Designing a minibinder for a DUF3078 domain-containing protein

The target, from Saprospiraceae: MKGIHLFVFLCFLKPCFSQDLLFVRSFYSDDFSHWVLQDSNHVELGSIQSFQSFKTVRDHWNIRFGESSGSVKLHWKENPNEWDYLFNQISYYAAPVWPKQFDKWRITNNSANYSLSYTVDNEGINWSLYNSKEEVIAFMYNEYSRDLRDWIVEYDAQKIDPALLLFGVFLSCKYSTKEK

The starting binder, 66 residues long: MPEQPLPSPEEQERRKRESDARETPAERHSRKLSQILMRYALAGGNLAAVAGMLLDLYREVLRDAQ

The predicted pose of the binder on its target:
């Protein structure tokens, strides 16, 4: 890992790059069990969907993206905010940094560490995903002010793998709409 | 489980109308500035990556101010 970002150097040598966009939309207006992932042309790219229809326990989720799929499962039912994730044979684990505080998360994959956190402002909820060097690699925010049903995710595809991005989106959606 | 249809264009437009009705100009400017700052950070502090967005926001603020 470089102490001085190669990214900054490459910006002086390459044309301006564009940010990649992902749109995340609740399929239902009043239930957050099914999220549709779209490109900027409203073409469906995938989904994040609970296997459970009832709102009281949703501890097993399917993530589909392109030709790939995977699942998110609660690590331990008695400690309900730790998640195991497997997508296309890539696995991650996530837990809150502080017990019962859901605004900051640690996400790990073998030897790699990432963090995901949010802040709230007058316009809504703003999630940011960071690599191990505390560099932002994706962020997610409400498409419409204070509306939890529609989100925009901006990321740099050269800095983040799809599996990590989708896990970040899952956590962001789940914990933005969590009733506790 | 059968695949559910996507939200309709009419529903997406309704969500947009509801949001637009709630949002003041100051809130909209603040939201757009926040988006610019995050894109700036994602681009590693590259001002050129957000210059057009900054100009558009400046023009919008002027229109809304008077």
């Amino acid at each position: 890992m470089k102490g001085i970002h190669l990214f900054v150097f490459l910006c002086f040598l390459k044309p301006c790059f564009s940010q990649d966009l992902l749109f995340v939309r609740s399929f239902y207006s009043d239930d957050f069990s099914h999220w549709v992932l779209q490109d900027s042309n409203h073409v469906e790219l995938g989904s994040i969907q609970s296997f459970q229809s009832f709102k009281t326990v949703r501890d097993h989720w399917n993530i589909r993206f392109g030709e790939s799929s995977g699942s998110v499962k609660l690590h331990w039912k008695e400690n309900p905010n730790e998640w195991d994730y497997l997508f296309n044979q890539i696995s991650y684990y996530a837990a809150p940094v502080w017990p019962k505080q859901f605004d900051k998360w640690r996400i790990t994959n073998n030897s790699a560490n990432y963090s995901l956190s949010y802040t709230v402002d007058n316009e809504g909820i703003n999630w940011s995903l960071y690599n191990s060097k505390e560099e932002v690699i994706a962020f997610m925010y409400n498409e419409y002010s204070r509306d939890l049903r529609d989100w925009i995710v901006e990321y740099d595809a050269q800095k983040i793998d799809p599996a990590l991005l989708l896990f970040g989106v899952f956590l962001s959606c789940k914990y933005s709409t969590k009733e506790k | 489980m059968p695949e559910q249809p996507l939200p309709s264009p009419e529903e997406q437009e309704r969500r947009k109308r509801e949001s637009d009705a709630r949002e003041t100009p100051a809130e909209r400017h603040s939201r757009k500035l926040s988006q610019i700052l995050m894109r700036y950070a994602l681009a590693g502090g590259n001002l050129a990556a957000v210059a057009g967005m900054l100009l558009d926001l400046y023009r919008e603020v002027l229109r809304d101010a008077q």

The target site spans strands and loops, mixing aromatic residues such as Phe27, Phe139 and Tyr144 with charged ones such as Arg25, Asp150 and Glu154. All structures and outcomes here are computed, not measured. Each step alters the baseline, the best design so far. Replaced residues are always the binder's, and the partners they touch are the target's.

Q: What happens with asparagine in place of Arg39 and methionine in place of Ala43? In helix 2, Arg39 rests on target Phe139 and forms a salt bridge with Glu154, while Ala43 grazes Gln19.

A: The pair is predicted to be damaging, and no reliable pose emerges. Losing the salt bridge is a plausible cause, though the methionine may contribute.

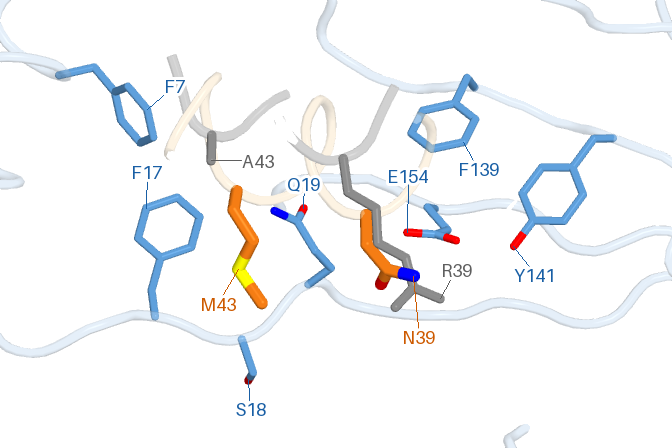
Asn39 and Met43 laid onto the earlier pose near target Gln19, Phe139 and Glu154, with old side chains gray, new ones orange and target residues blue. In every panel, a dashed line is a polar contact in that particular model; the discussion ignores those that don't recur across predictions.

Q: How about arginine in place of Lys16 and phenylalanine in place of Tyr40? Lys16, in helix 1, lies against target Tyr144; Tyr40 has no lasting partner.

A: The modelled interaction gets stronger, and this becomes the baseline. Arg16 keeps Tyr144 and adds a salt bridge to Glu143, while Phe40 makes no steady contact. Arginine's reach may help, but neither replacement is tested alone.

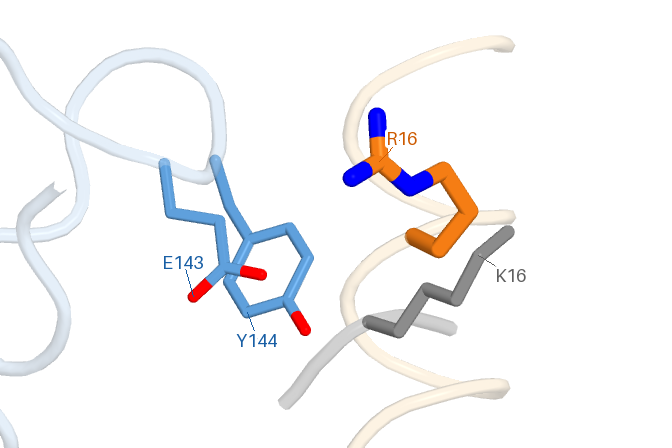
Arginine replacing Lys16, beside target Glu143 and Tyr144.

Q: What of valine in place of Leu6 and glutamine in place of Met38? Leu6, in the opening loop, brushes target Phe27, Val36 and Gln38; Met38 covers Val136 and Phe139.

A: This is predicted to be tolerated, with no real gain, so the baseline stays. Val6 settles against Phe27 and Val36. Gln38 of the binder keeps Phe139 and trades Val136 for a hydrogen bond to Ser128, perhaps an even exchange.

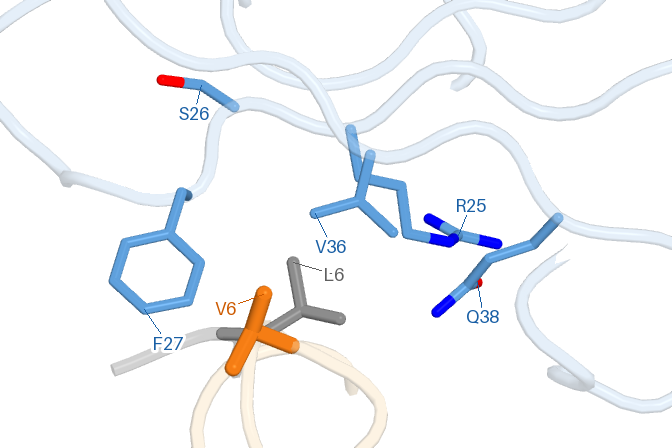
Valine replacing Leu6, near target Phe27 and Val36.

Q: Suppose we put lysine in place of Gln12 and aspartate in place of Glu23? Gln12, in helix 1, hydrogen-bonds to target Arg25, Tyr144 and Asp150; the loop residue Glu23 lies against Glu123.

A: The modelled interaction gets weaker. Lys12 gives up those bonds for one to His42 and brings positive charge near Arg25. That probably outweighs Asp23's new salt bridge with Arg146 and hydrogen bond to Ser145.

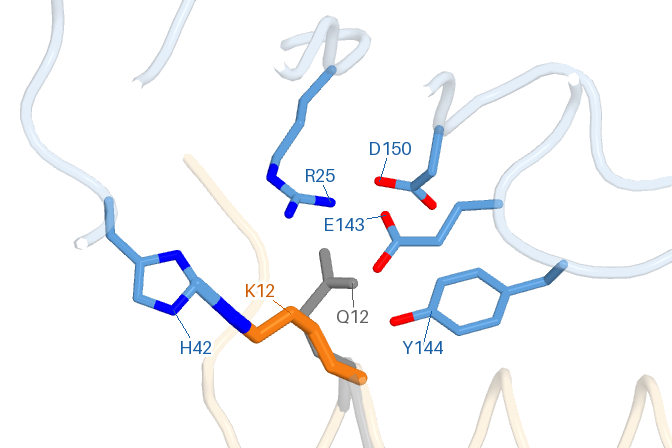
Lysine replacing Gln12, among target Arg25, His42, Tyr144 and Asp150.

Q: And serine in place of Gln4, with tyrosine in place of Phe40? Gln4, in the opening loop, skims target Phe27 and Tyr28; Phe40 has no regular partner.

A: The step is predicted to be very harmful, leaving no dependable pose. Such slight contacts do not explain the loss.

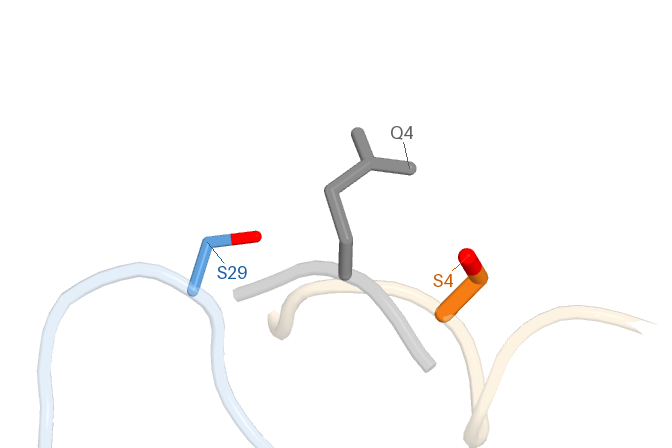
Serine replacing Gln4, near target Ser29.

Q: What follows from isoleucine in place of Leu6 and arginine in place of Glu27? Leu6 lightly meets target Phe27, Val36 and Gln38; Glu27, in helix 2, sits near the like-charged Glu123.

A: This is predicted to be severely damaging, and the binder's placement is uncertain. Reversing the charge might seem attractive, but target Arg146, Glu27's partner in the starting design, could repel an arginine. Isoleucine's share is unknown.

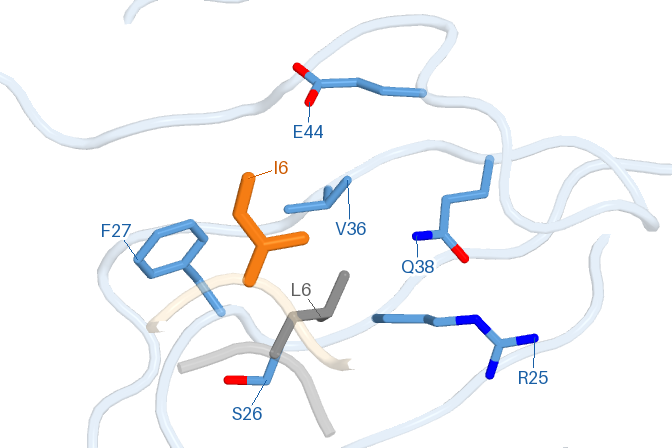
Isoleucine replacing Leu6, near target Arg25, Phe27 and Val36.

Q: What about glutamate in place of Asp20 and aspartate in place of Met53? These sit in helices 1 and 3, and neither steadily touches the target.

A: The pair is predicted to be advantageous and is carried forward. Neither new residue finds a steady partner, and although binder Glu27 now leans on target Glu123, the contacts offer no clear explanation.

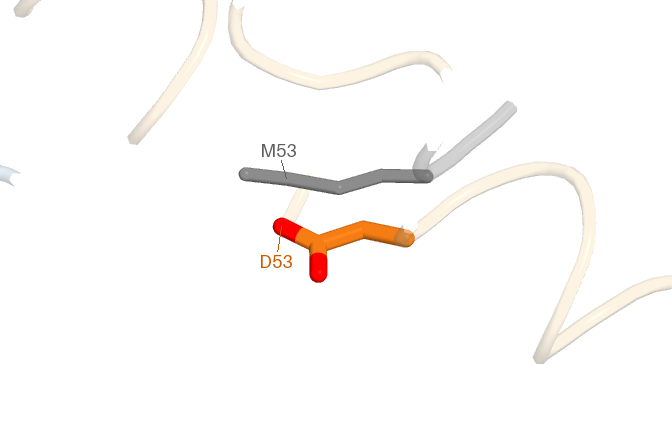
Aspartate replacing Met53, with no target residue close enough to draw.

Q: How does the binder take isoleucine in place of Pro5 and lysine in place of Arg16? Pro5, in the opening loop, has no lasting contact; Arg16 now rests only on target Tyr144.

A: The change is predicted to be harmless but no improvement, and is set aside. Ile5 grazes Ser26, Phe27 and Tyr28, and Lys16 keeps Tyr144. Either long, basic side chain apparently serves at position 16.

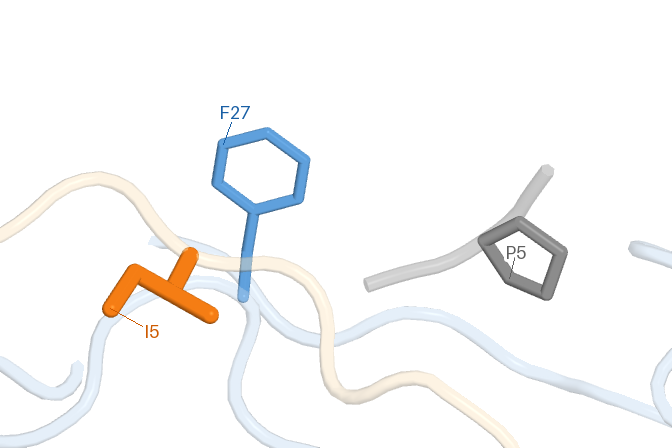
Isoleucine replacing Pro5 near target Phe27, with the old binder laid onto the new pose.

Q: What comes of alanine in place of Pro7 and leucine in place of Arg22? Pro7 brushes target Ser26 and Asp150. Arg22, in helix 1, hydrogen-bonds to the Ser145 backbone and to Arg146, whose charge it shares.

A: Both join the baseline, as the pair is predicted to be helpful. Ala7 has no steady contact and Leu22 only skims Arg146, while binder Leu6 gains Arg25 and Leu42 gains Asp156. Relief of charge repulsion may contribute, as may a more flexible loop.

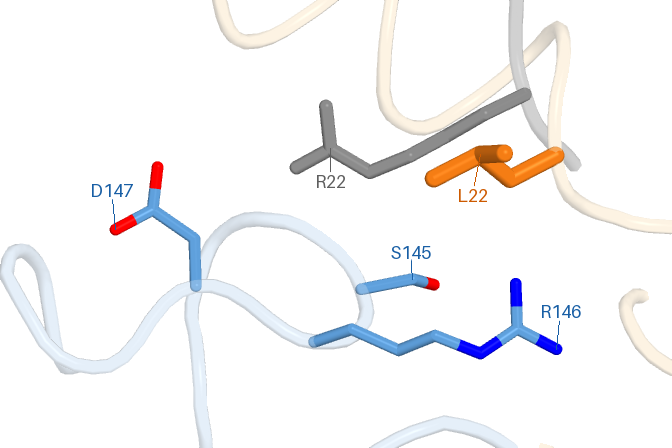
Leucine replacing Arg22, beside target Ser145, Arg146 and Asp147.

Q: Now what of phenylalanine in place of both Gln12 and Glu27? Gln12 bonds to target Arg25, Tyr144 and Asp150, and Glu27 is near Glu123.

A: The modelled interaction gets much weaker. Phe12 lies against target Arg25, Gln38 and His42, and binder Phe27 against Glu123. Binder Ser19 also loses its bond to Ser145. A likely problem is that the ring cannot reproduce glutamine's hydrogen bonds.

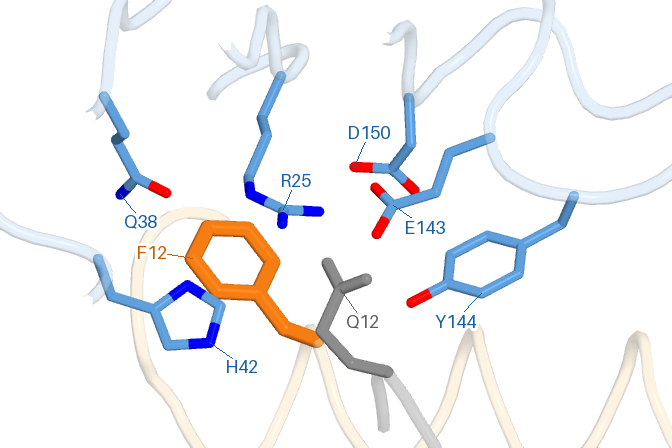
Phenylalanine replacing Gln12, among target Arg25, Gln38, His42 and Asp150.

Q: What if we try serine in place of Gln12 and methionine in place of Leu42? Gln12 has those same partners. Leu42, in helix 2, nestles among target Val136, Ile137, Phe139 and residues 154 to 156, with a backbone hydrogen bond to Lys159.

A: This is predicted to be harmful. The pose shifts, and Ser12 bonds to Arg25, His42 and Tyr144 but misses Asp150, perhaps being too short. Met42 loses Asp156 and Lys159, so either replacement could be responsible.

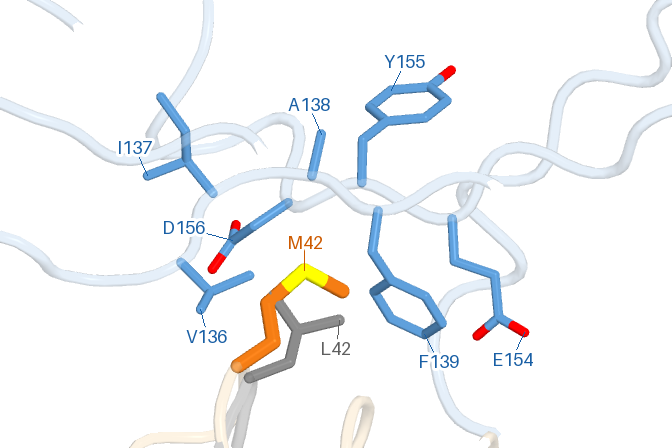
Methionine replacing Leu42, among target Val136, Ile137, Phe139 and Tyr155.

Q: And phenylalanine in place of Gln12, with alanine in place of Ser19? Gln12 holds target Arg25, Tyr144 and Asp150; Ser19, further along helix 1, touches Tyr144 and hydrogen-bonds to the Ser145 backbone.

A: A large weakening of the modelled interaction follows. The binder moves, with Phe12 on target Arg25 and Gln38 and Ala19 keeping only Tyr144. Removing hydrogen bonds at both positions probably loosens this helix's hold.

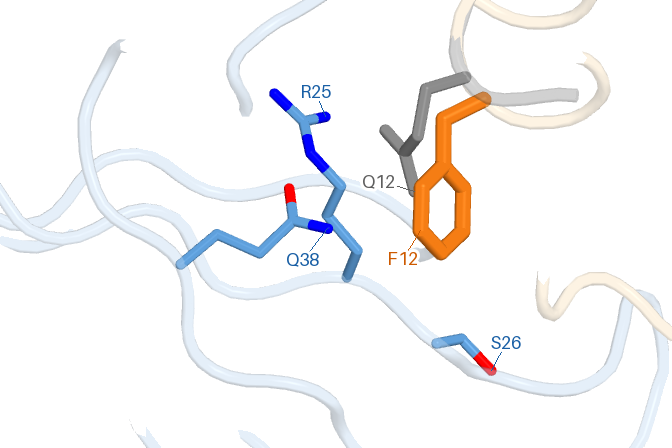
Phenylalanine replacing Gln12 near target Arg25 and Gln38, with the old binder laid onto the new pose.

Q: What do lysine in place of Arg16 and glutamine in place of Arg39 do? Arg16 rests on target Tyr144. Arg39 meets Phe139, hydrogen-bonds to Tyr141 and pairs with Glu154.

A: They are predicted to be highly damaging. In a shifted pose, Lys16 hardly reaches Tyr144 and Gln39 touches only Gln19. Since Lys16 is tolerated in an earlier step, losing Arg39 is the likelier cause.

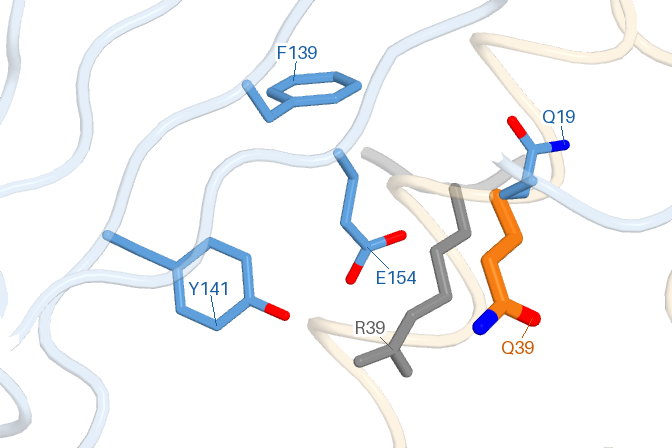
Glutamine replacing Arg39, near target Gln19, Phe139, Tyr141 and Glu154.

Q: How about phenylalanine in place of Gln12 and valine in place of Ala41? Gln12 bonds to target Arg25, Tyr144 and Asp150; Ala41, in helix 2, grazes Val136 and Lys159.

A: The modelled interaction becomes far weaker. The pose moves, Val41 meets Phe139, and Phe12 lies on target Arg25 and Gln38. Similar losses with different companion replacements implicate Phe12.

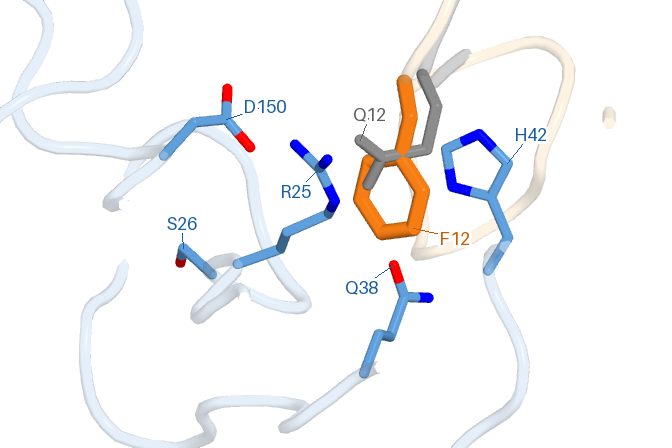
Phenylalanine replacing Gln12 near target Arg25, Gln38 and Asp150, with the old binder laid onto the new pose.

Q: What happens with leucine in place of Arg39 and methionine in place of Ala43? Arg39 engages target Phe139, Tyr141 and Glu154; Ala43 brushes Lys159.

A: The pair is predicted to be strongly harmful. Leu39 touches only Gln19, while Met43 meets Asp156. Like asparagine and glutamine, leucine lacks the charge and reach that probably suit Glu154.

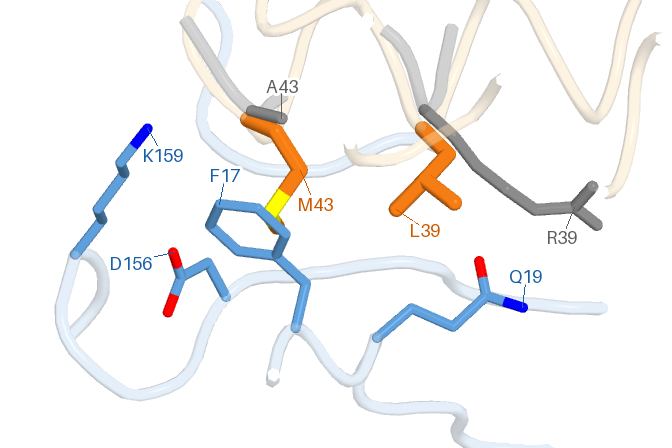
Leu39 and Met43 near target Gln19, Asp156 and Lys159, with the old binder laid onto the new pose.

The best design carries Ala7, Arg16, Glu20, Leu22, Phe40 and Asp53. It is predicted to be far better than the start, with a confidently modelled interface.

Its sequence: MPEQPLASPEEQERRRRESEALETPAERHSRKLSQILMRFALAGGNLAAVAGDLLDLYREVLRDAQ

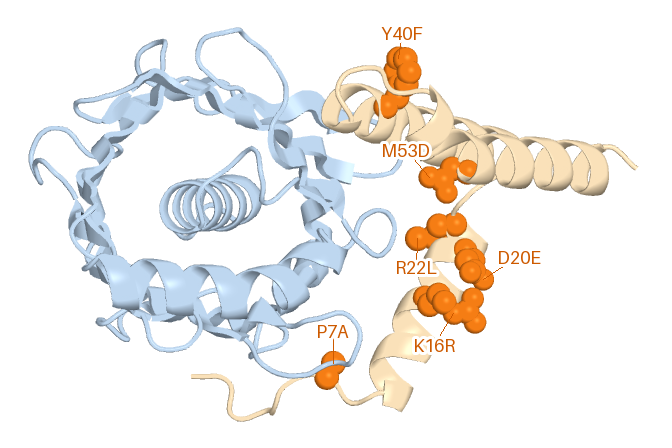
The final complex, with the target pale blue, the binder pale orange and side chains that differ from the start as orange spheres.

What does this target want? Although replacements always come in pairs, the predictions favor two polar anchors: glutamine at binder position 12, bonding to target Arg25, Tyr144 and Asp150, and arginine at 39, engaging Phe139, Tyr141 and Glu154. The best model also uses Arg15 to pair with Asp150, Ser19 to bond to Ser145, and Leu42 to cover the hydrophobic patch around Val136 and Phe139.

There appears to be latitude for leucine or valine at binder position 6, arginine or lysine at 16, and methionine or glutamine at 38. The predictions argue against aromatic, basic or short side chains at 12 and uncharged ones at 39. More tentatively, they favor keeping Glu27 and avoiding positive charge at 22, beside target Arg146.